Mutating a nanobody against an ArnR1-like winged helix-turn-helix protein

The target is an ArnR1-like winged helix-turn-helix domain-containing protein from Bacillota.

Target sequence: MLLPSRMAVLNQMYDEKTVNVDSVMDALRADYGNEKQFNSKMYLDHLLALEANGLVEMSSYNLDEKDNLVMHYAITEDGRHTVDKYVDQKYRRN

Starting nanobody, numbered sequentially rather than by an antibody scheme: ELQLVESGGGLVQAGGSLTVSCAASGFTLRGYFMHWSRQAPGKERELVATILGNLPPKYADTVKGRFTISRDNAKNTLYLQMNSLKPEDTAMYYCARRDIRNSDKRYWGQGTQVTVSG

Predicted complex (target, then binder):
Amino acid sequence: MLLPSRMAVLNQMYDEKTVNVDSVMDALRADYGNEKQFNSKMYLDHLLALEANGLVEMSSYNLDEKDNLVMHYAITEDGRHTVDKYVDQKYRRN
Amino acid sequence: ELQLVESGGGLVQAGGSLTVSCAASGFTLRGYFMHWSRQAPGKERELVATILGNLPPKYADTVKGRFTISRDNAKNTLYLQMNSLKPEDTAMYYCARRDIRNSDKRYWGQGTQVTVSG
């Protein structure tokens, strides 16, 4: 059974790896890539919602070669506690 | 109503310094990606510097080490300190707010002219 995609994003970040929209989508493509919400807009919304709840934070940003804003997020301690509390250990990333 | 008003431009000698300002109203600067861009006559508008929250700012290579972007949250004002100015820095300087959810959308000020002579 798969985690809800927003929780899958948070779980992917558990080991303090930073992600951006593209990198977290790449990590989840095998399990989530056939869902209709598997797109950059929805995954940006996931990261923004997690940030709004204090579960992740933007740690850095850059501009790519096309002048697009690329934002990098890391999990917070509250995010870690949320994963610990609600995620079956077999899904966790250590 | 959302407004961005630049000021502080003027004529300065090569090697000199100048600070331009951008007063914001209708929103709080701290919460948004804010940019300085510039446009020289006959050229495309180019990014100069960008800032968000407490994260380190980013600069175009052409101004790195010479320009500093900053903000004063109490005054809701964005600054660009320009040192070691060169004639090629001559441009209209624009303040902008970028919308994170729509990266193509920006709100622009009217600009302030900086002219570097000599």
């Amino acid at each position: 059974m798969l985690l809800p995609s927003r929780m899958a994003v948070l779980n992917q970040m558990y080991d303090e790896k930073t992600v951006n929209v593209d990198s977290v989508m790449d990590a989840l493509r095998a399990d989530y890539g056939n869902e209709k919400q598997f797109n950059s807009k929805m995954y940006l919304d996931h990261l923004l919602a997690l940030e709004a709840n204090g579960l992740v934070e933007m740690s850095s940003y850059n501009l790519d070669e096309k002048d697009n804003l690329v934002m990098h997020y890391a999990i917070t301690e509250d995010g870690r506690h949320t994963v610990d509390k609600y995620v079956d250990q077999k899904y966790r990333r250590n | 109503e959302l407004q961005l008003v630049e000021s502080g431009g003027g004529l300065v000698q090569a090697g000199g310094s100048l600070t331009v300002s951008c007063a914001a109203s209708g929103f709080t600067l701290r919460g948004y990606f804010m940019h300085w861009s510039r446009q020289a006559p006959g050229k495309e508008r180019e990014l100069v510097a960008t800032i968000l929250g407490n994260l380190p700012p980013k600069y175009a290579d052409t101004v790195k080490g010479r320009f500093t972007i900053s903000r004063d949250n109490a005054k809701n004002t964005l600054y660009l300190q320009m040192n070691s100015l060169k004639p090629e820095d001559t441009a209209m300087y624009y303040c902008a707010r970028r919308d994170i959810r729509n990266s193509d959308k920006r709100y622009w000020g009217q600009g302030t002219q900086v002219t570097v002579s000599g």

Structures and outcomes alike were computed, not measured, with each effect coming from a comparison of predicted interfaces.

Round 1 tried F33G/L52R/R106I on the starting nanobody, the current lead. F33 in CDR1 lay against the target's M58, Y61, L69 and M71, L52 in CDR2 touched target M58, and R106 in CDR3 formed a salt bridge with target D67. The variant scored far below the lead and was dropped. It could not be placed reliably on the target, possibly because it removed a ring from a hydrophobic patch and put a charge beside it.

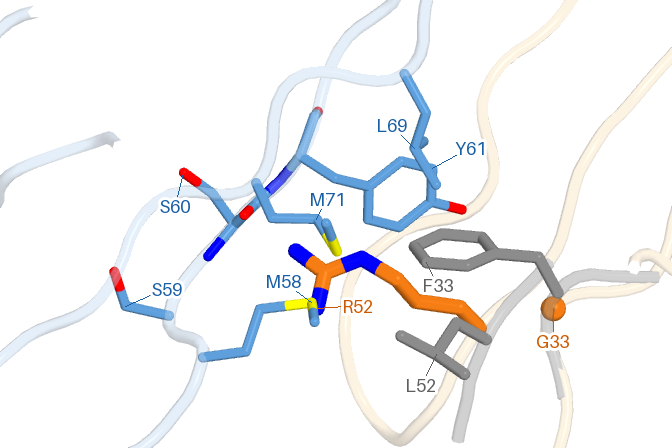
F33G and L52R laid onto the earlier pose near target M58, Y61, L69 and M71, with old side chains gray, new ones orange and target residues blue. Each close-up shows one of several predicted models, with close polar atoms joined by dashes; the text goes by what most predictions agree on, which may be fewer bonds.

Round 2 made R30S, at a CDR1 position with no lasting target contact. The predicted effect was neutral, and the lead stayed as it was. Serine did not engage the target either, suggesting that this charge contributed little.

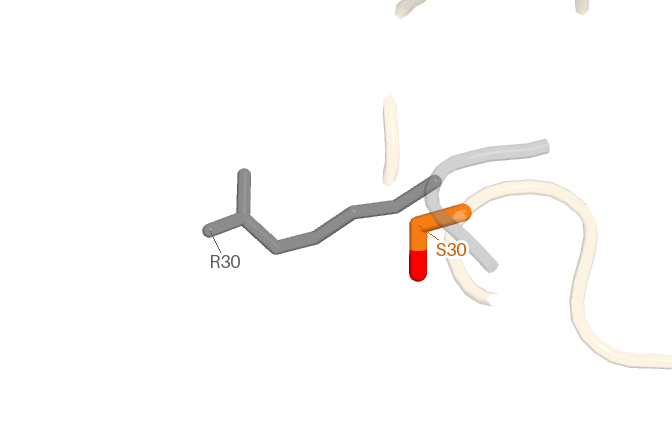
R30S, with no target residue close enough to draw.

In round 3, L55G removed a CDR2 side chain that rested on the target's strand residues M58, S59 and Y61. This gave a poorer predicted binder, which was discarded. Its binding mode was uncertain. Glycine offers no side chain to bury and makes a loop more flexible, and either could explain the loss.

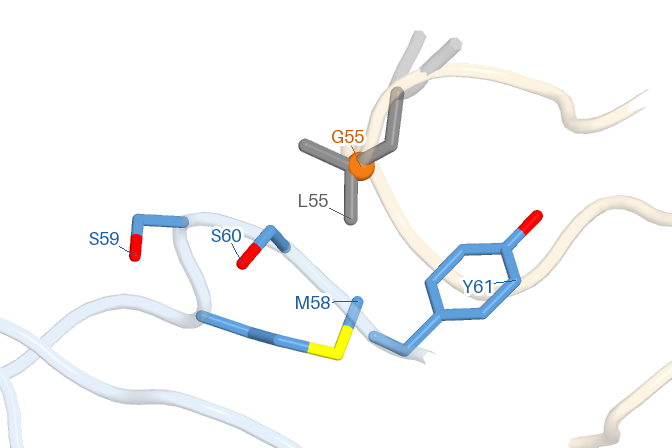
L55G beside target M58, S59, S60 and Y61.

Round 4 tested R98M in CDR3, where the arginine paired with target D67 and leaned on target L69. It scored level with the lead and was not kept. Methionine preserved the L69 contact without the salt bridge, so the arginine's charge was apparently dispensable.

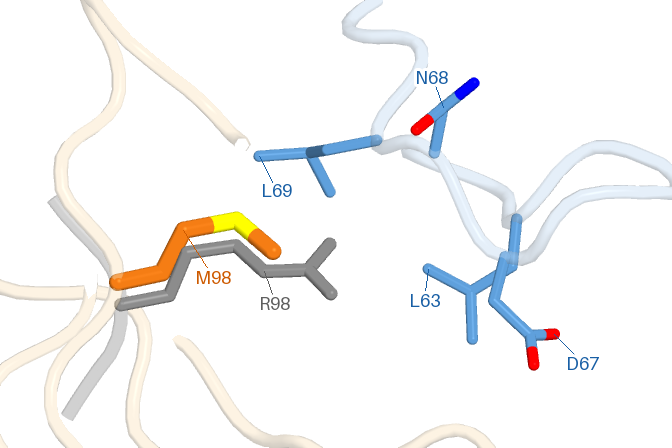
R98M near target L63, D67, N68 and L69.

Round 5 combined R98Y/I100L/R101Y in CDR3. R98 met the target's D67 and L69, I100 touched its M71, and R101 reached a target helix, pairing with D45 and lying against L48. The predicted effect was negative, and the set was rejected. No dependable pose emerged. Rigid rings may fit badly where flexible arginines had been, but the three mutations could not be judged separately.

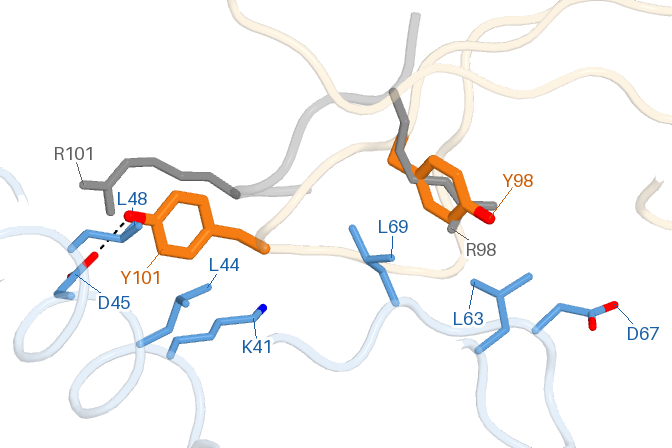
R101Y and R98Y among target residues including D45, L48, D67 and L69.

Round 6 made K58L, changing a CDR2 lysine that lay against target Y61. The variant was neither a better nor a poorer predicted binder, so lysine stayed. Leucine touched Y61 too, along with target N62. The hydrocarbon part of either side chain probably served equally well against the ring.

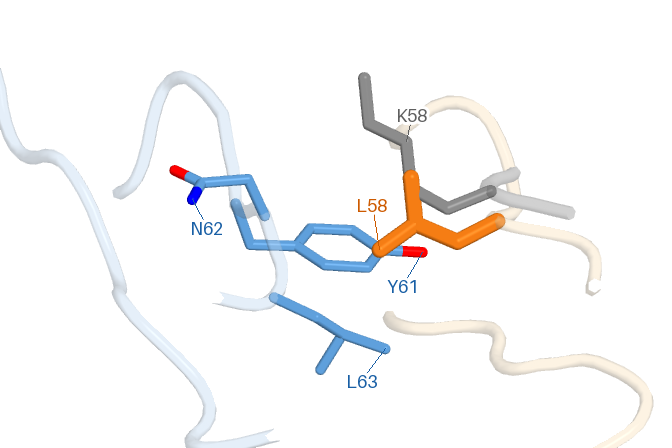
K58L next to target Y61, N62 and L63.

Round 7 changed all three loops with F33L/L55G/R101E. F33 and L55 covered the target's patch around M58 and Y61, while R101 contacted its D45 and L48. The result was a much poorer predicted binder and went no further. Its placement was unresolved. L55G had already hurt alone, and the extra loss may reflect thinner packing at position 33, repulsion between the new glutamate and target D45, or both.

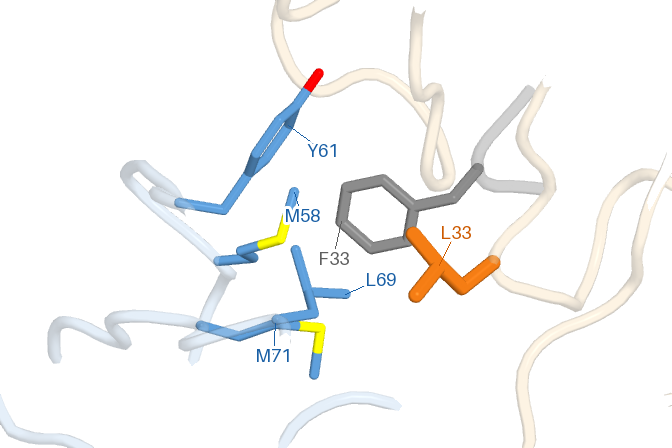
F33L against target M58, Y61, L69 and M71.

Round 8 was K105L, at a CDR3 residue that made no consistent contact with the target. It scored about the same as the lead, which was retained. Leucine found no partner either, and added hydrophobicity is unlikely to help unless it gets buried.

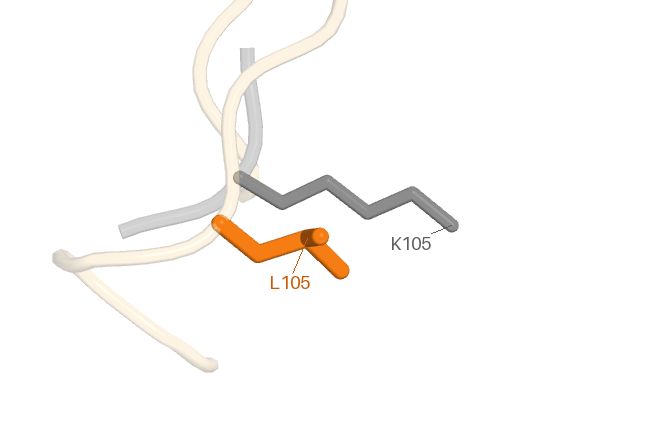
K105L, with no target residue within drawing range.

Round 9 introduced T50N/R98N/R101S. T50 in CDR2 sat against target Y61 and shared a backbone hydrogen bond with it, while R98 engaged target D67 and L69, and R101 target D45 and L48. The variant scored below the lead and was set aside. The complex was too uncertain to read contacts from, though short polar side chains plausibly could not reach the leucines that the arginines had covered.

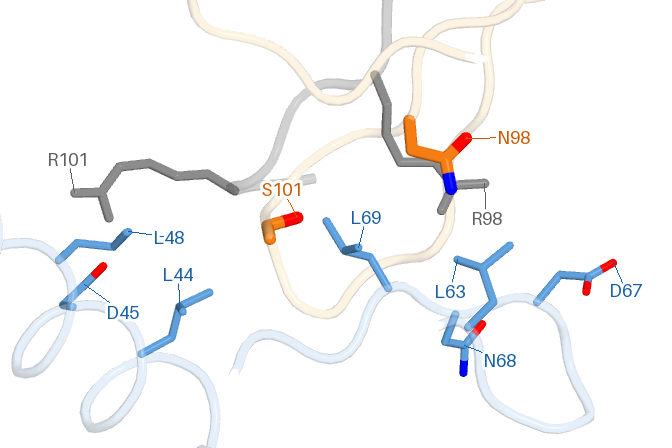
R98N and R101S with target residues including D45, L48, D67 and L69.

Round 10 made R101W alone, replacing the arginine that met target D45 and L48. The predicted effect was negative, so arginine stayed. The tryptophan variant had no well-defined pose. Although the target helix offers leucines, it also carries an acid, and a bulky, uncharged ring may suit that mixed surface poorly.

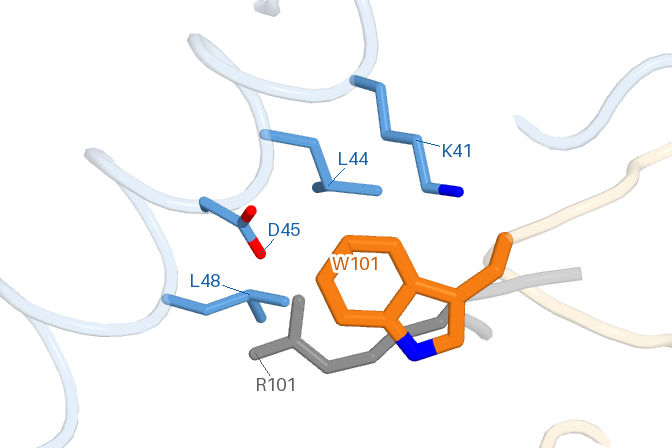
R101W beside target K41, L44, D45 and L48.

In round 11, L29I altered a CDR1 residue that had no stable contact with the target. There was no appreciable predicted effect, and the mutation was not adopted. Isoleucine also stayed out of the interface, which probably explains why this conservative swap mattered so little.

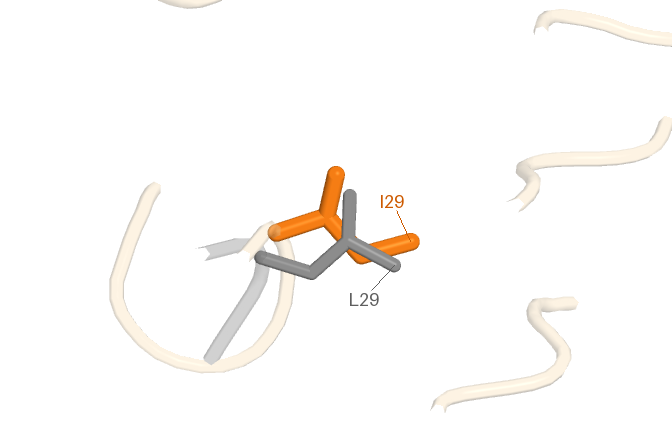
L29I, with no target residue near enough to show.

Round 12 tried R101F, again at the arginine facing target D45 and L48. It scored below the lead and was dropped. As with tryptophan, no trustworthy pose was found. Two single mutations now suggested that this site prefers a long, flexible, positively charged side chain to an aromatic one, without separating shape from charge.

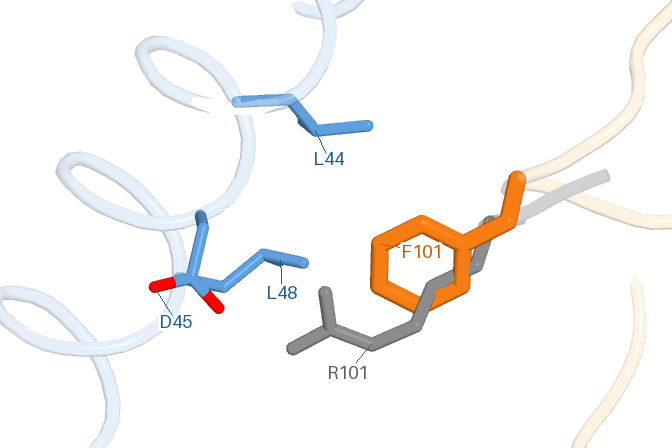
R101F near target L44, D45 and L48.

Round 13 made R106P, removing a salt bridge to target D67. The variant was an equivalent predicted binder and did not replace the lead. Proline made no lasting contact. Elsewhere, F33 let go of target M58 and M71, and P56 lost its backbone hydrogen bond to target Y61. That tyrosine instead gained packing from L52, a hydrogen bond from T50 and another, to its backbone, from K58. These changes may have cancelled out.

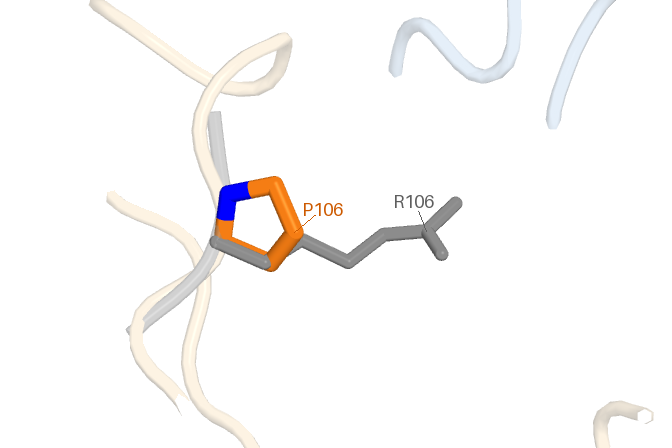
R106P, with the old binder laid onto the new pose and no target residue close enough to draw.

Round 14 tested F33Y/P57L/R106Y. F33 sat on the target's hydrophobic patch, P57 in CDR2 only grazed target Y61, and R106 paired with target D67. The predicted effect was strongly negative, and the lead stood. No reliable placement resulted. Since R106 had proved replaceable, a hydroxyl forced into the patch or the loss of a loop-stiffening proline seemed the likelier causes, though neither was isolated.

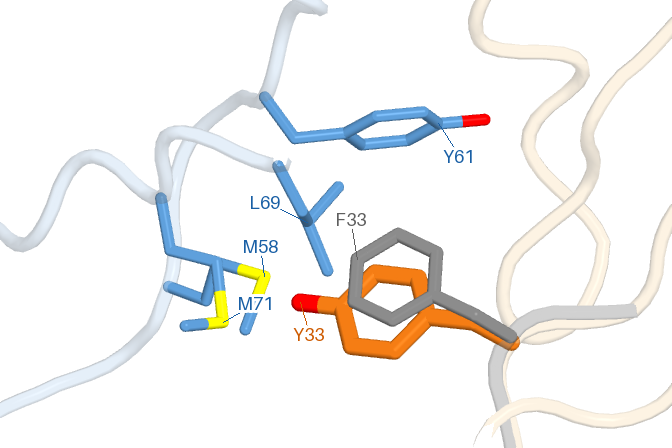
F33Y laid onto the earlier pose, with target M58, Y61, L69 and M71.

Round 15 tried F33Q/P57L/R98Y, changing the same ring and proline along with the arginine that contacted target D67 and L69. It scored far below the lead and was discarded. The pose was again uncertain, and polar glutamine would be expected to match the patch poorly. Every large loss had involved F33, which hints at its importance, but always alongside other mutations.

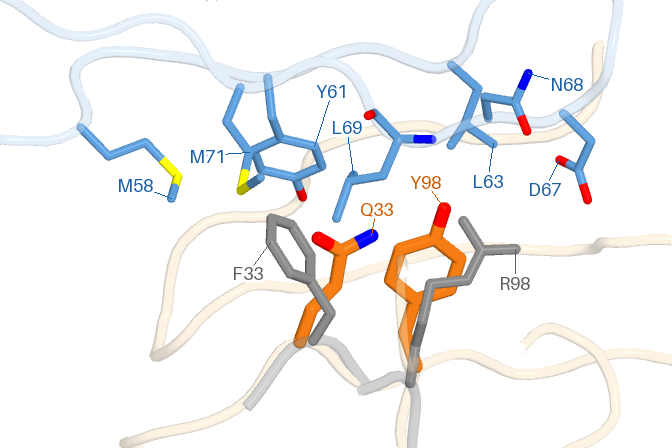
F33Q and R98Y laid onto the earlier pose, near target residues including M58, Y61, D67, L69 and M71.

Round 16 used I100A to trim the CDR3 side chain touching target M71. The predicted effect was neutral, and isoleucine was retained. Alanine had no persistent contact, the nanobody shifted, and R101 lost its salt bridge to target D45. That bridge therefore seemed optional, and its loss alone probably does not explain the earlier R101 results.

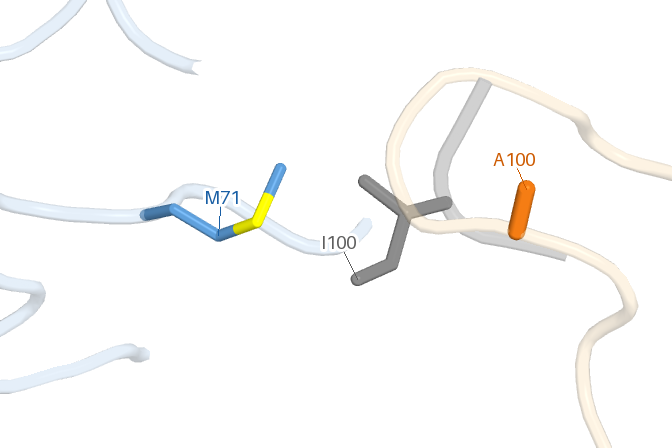
I100A beside target M71.

Round 17 made D104Q, at a CDR3 aspartate with no consistent target contact. The variant scored above the starting design and became the current lead. Glutamine hydrogen-bonded to the backbone of target K66 and D67, and also to target N68. It is longer than aspartate, can donate hydrogen bonds and carries no charge to repel D67, which likely let it approach this stretch.

Other contacts moved too. F33 traded target M58 and M71 for L63, and target Y61 gained a hydrogen bond from T50 and packing from L52 while losing its backbone bond with P56. A similar rearrangement had brought no benefit in round 13, which points to the glutamine's own contacts as the source of the gain.

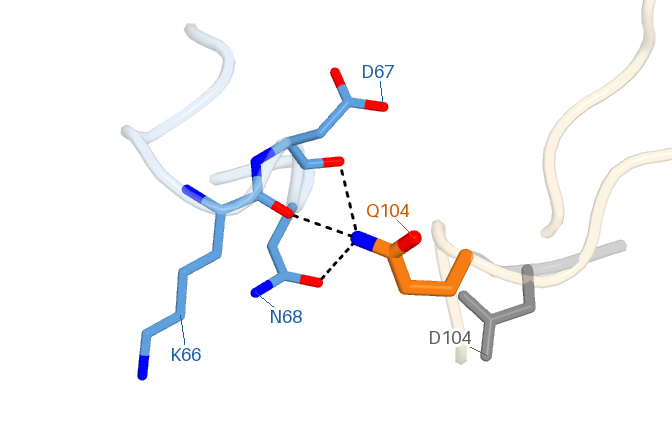
D104Q with target K66, D67 and N68.

Round 18 added L52Y/K58H/R106M to the D104Q lead. In that design, L52 touched the target's M58, Y61, L69 and M71, K58 lay against target Y61 and hydrogen-bonded to its backbone, and R106 paired with target D67. The combination was a better predicted binder and took over as the lead.

Y52 touched only target M58, H58 rested on target L63, and M106 had no steady partner. F33 left target L63 and returned to M58 and M71, while framework residue L47 met target D67. T50 lost its recently gained hydrogen bond, and R98 lost its salt bridge. The new rings may have let the nanobody cover the hydrophobic face more snugly, but the contacts do not clearly explain the gain, and no single mutation can take the credit.

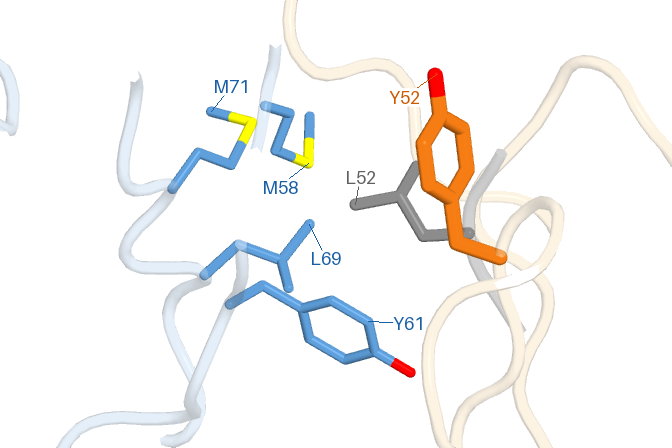
L52Y with target M58, Y61, L69 and M71.

The best design overall carried L52Y/K58H/D104Q/R106M. It was a far better predicted binder than the start, with a confidently modelled interface.

Final sequence: ELQLVESGGGLVQAGGSLTVSCAASGFTLRGYFMHWSRQAPGKERELVATIYGNLPPHYADTVKGRFTISRDNAKNTLYLQMNSLKPEDTAMYYCARRDIRNSQKMYWGQGTQVTVSG

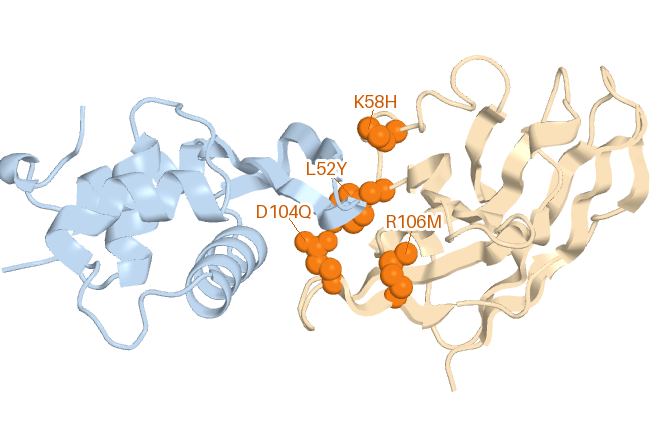
The whole final complex, with the target pale blue, the binder pale orange and the side chains that differ from the start as orange spheres.

Against this target, the predictions favor hydrophobic cover over the strand residues M58, Y61, L69 and M71. On the binder, that meant a phenylalanine at position 33 in the middle of the patch and a leucine at 55 beside it, with T50 and P56 making backbone hydrogen bonds to target Y61. Tyrosine at 52 and histidine at 58 fitted around this core, though they were only tested together with R106M.

In CDR3, the predictions favor a neutral hydrogen-bonding side chain at 104. In the final model, that glutamine lay against target N68 and L69 and bonded to the L69 backbone. They also favor arginine at 101, which ended up against target L48 without its salt bridge. Individual salt bridges appeared expendable, and single mutations at binder positions 29, 30, 58, 98, 100, 105 and 106 made little difference. The changes to avoid are glycine at 55, aromatic rings at 101 and, on the less direct evidence of combined mutations, replacing F33.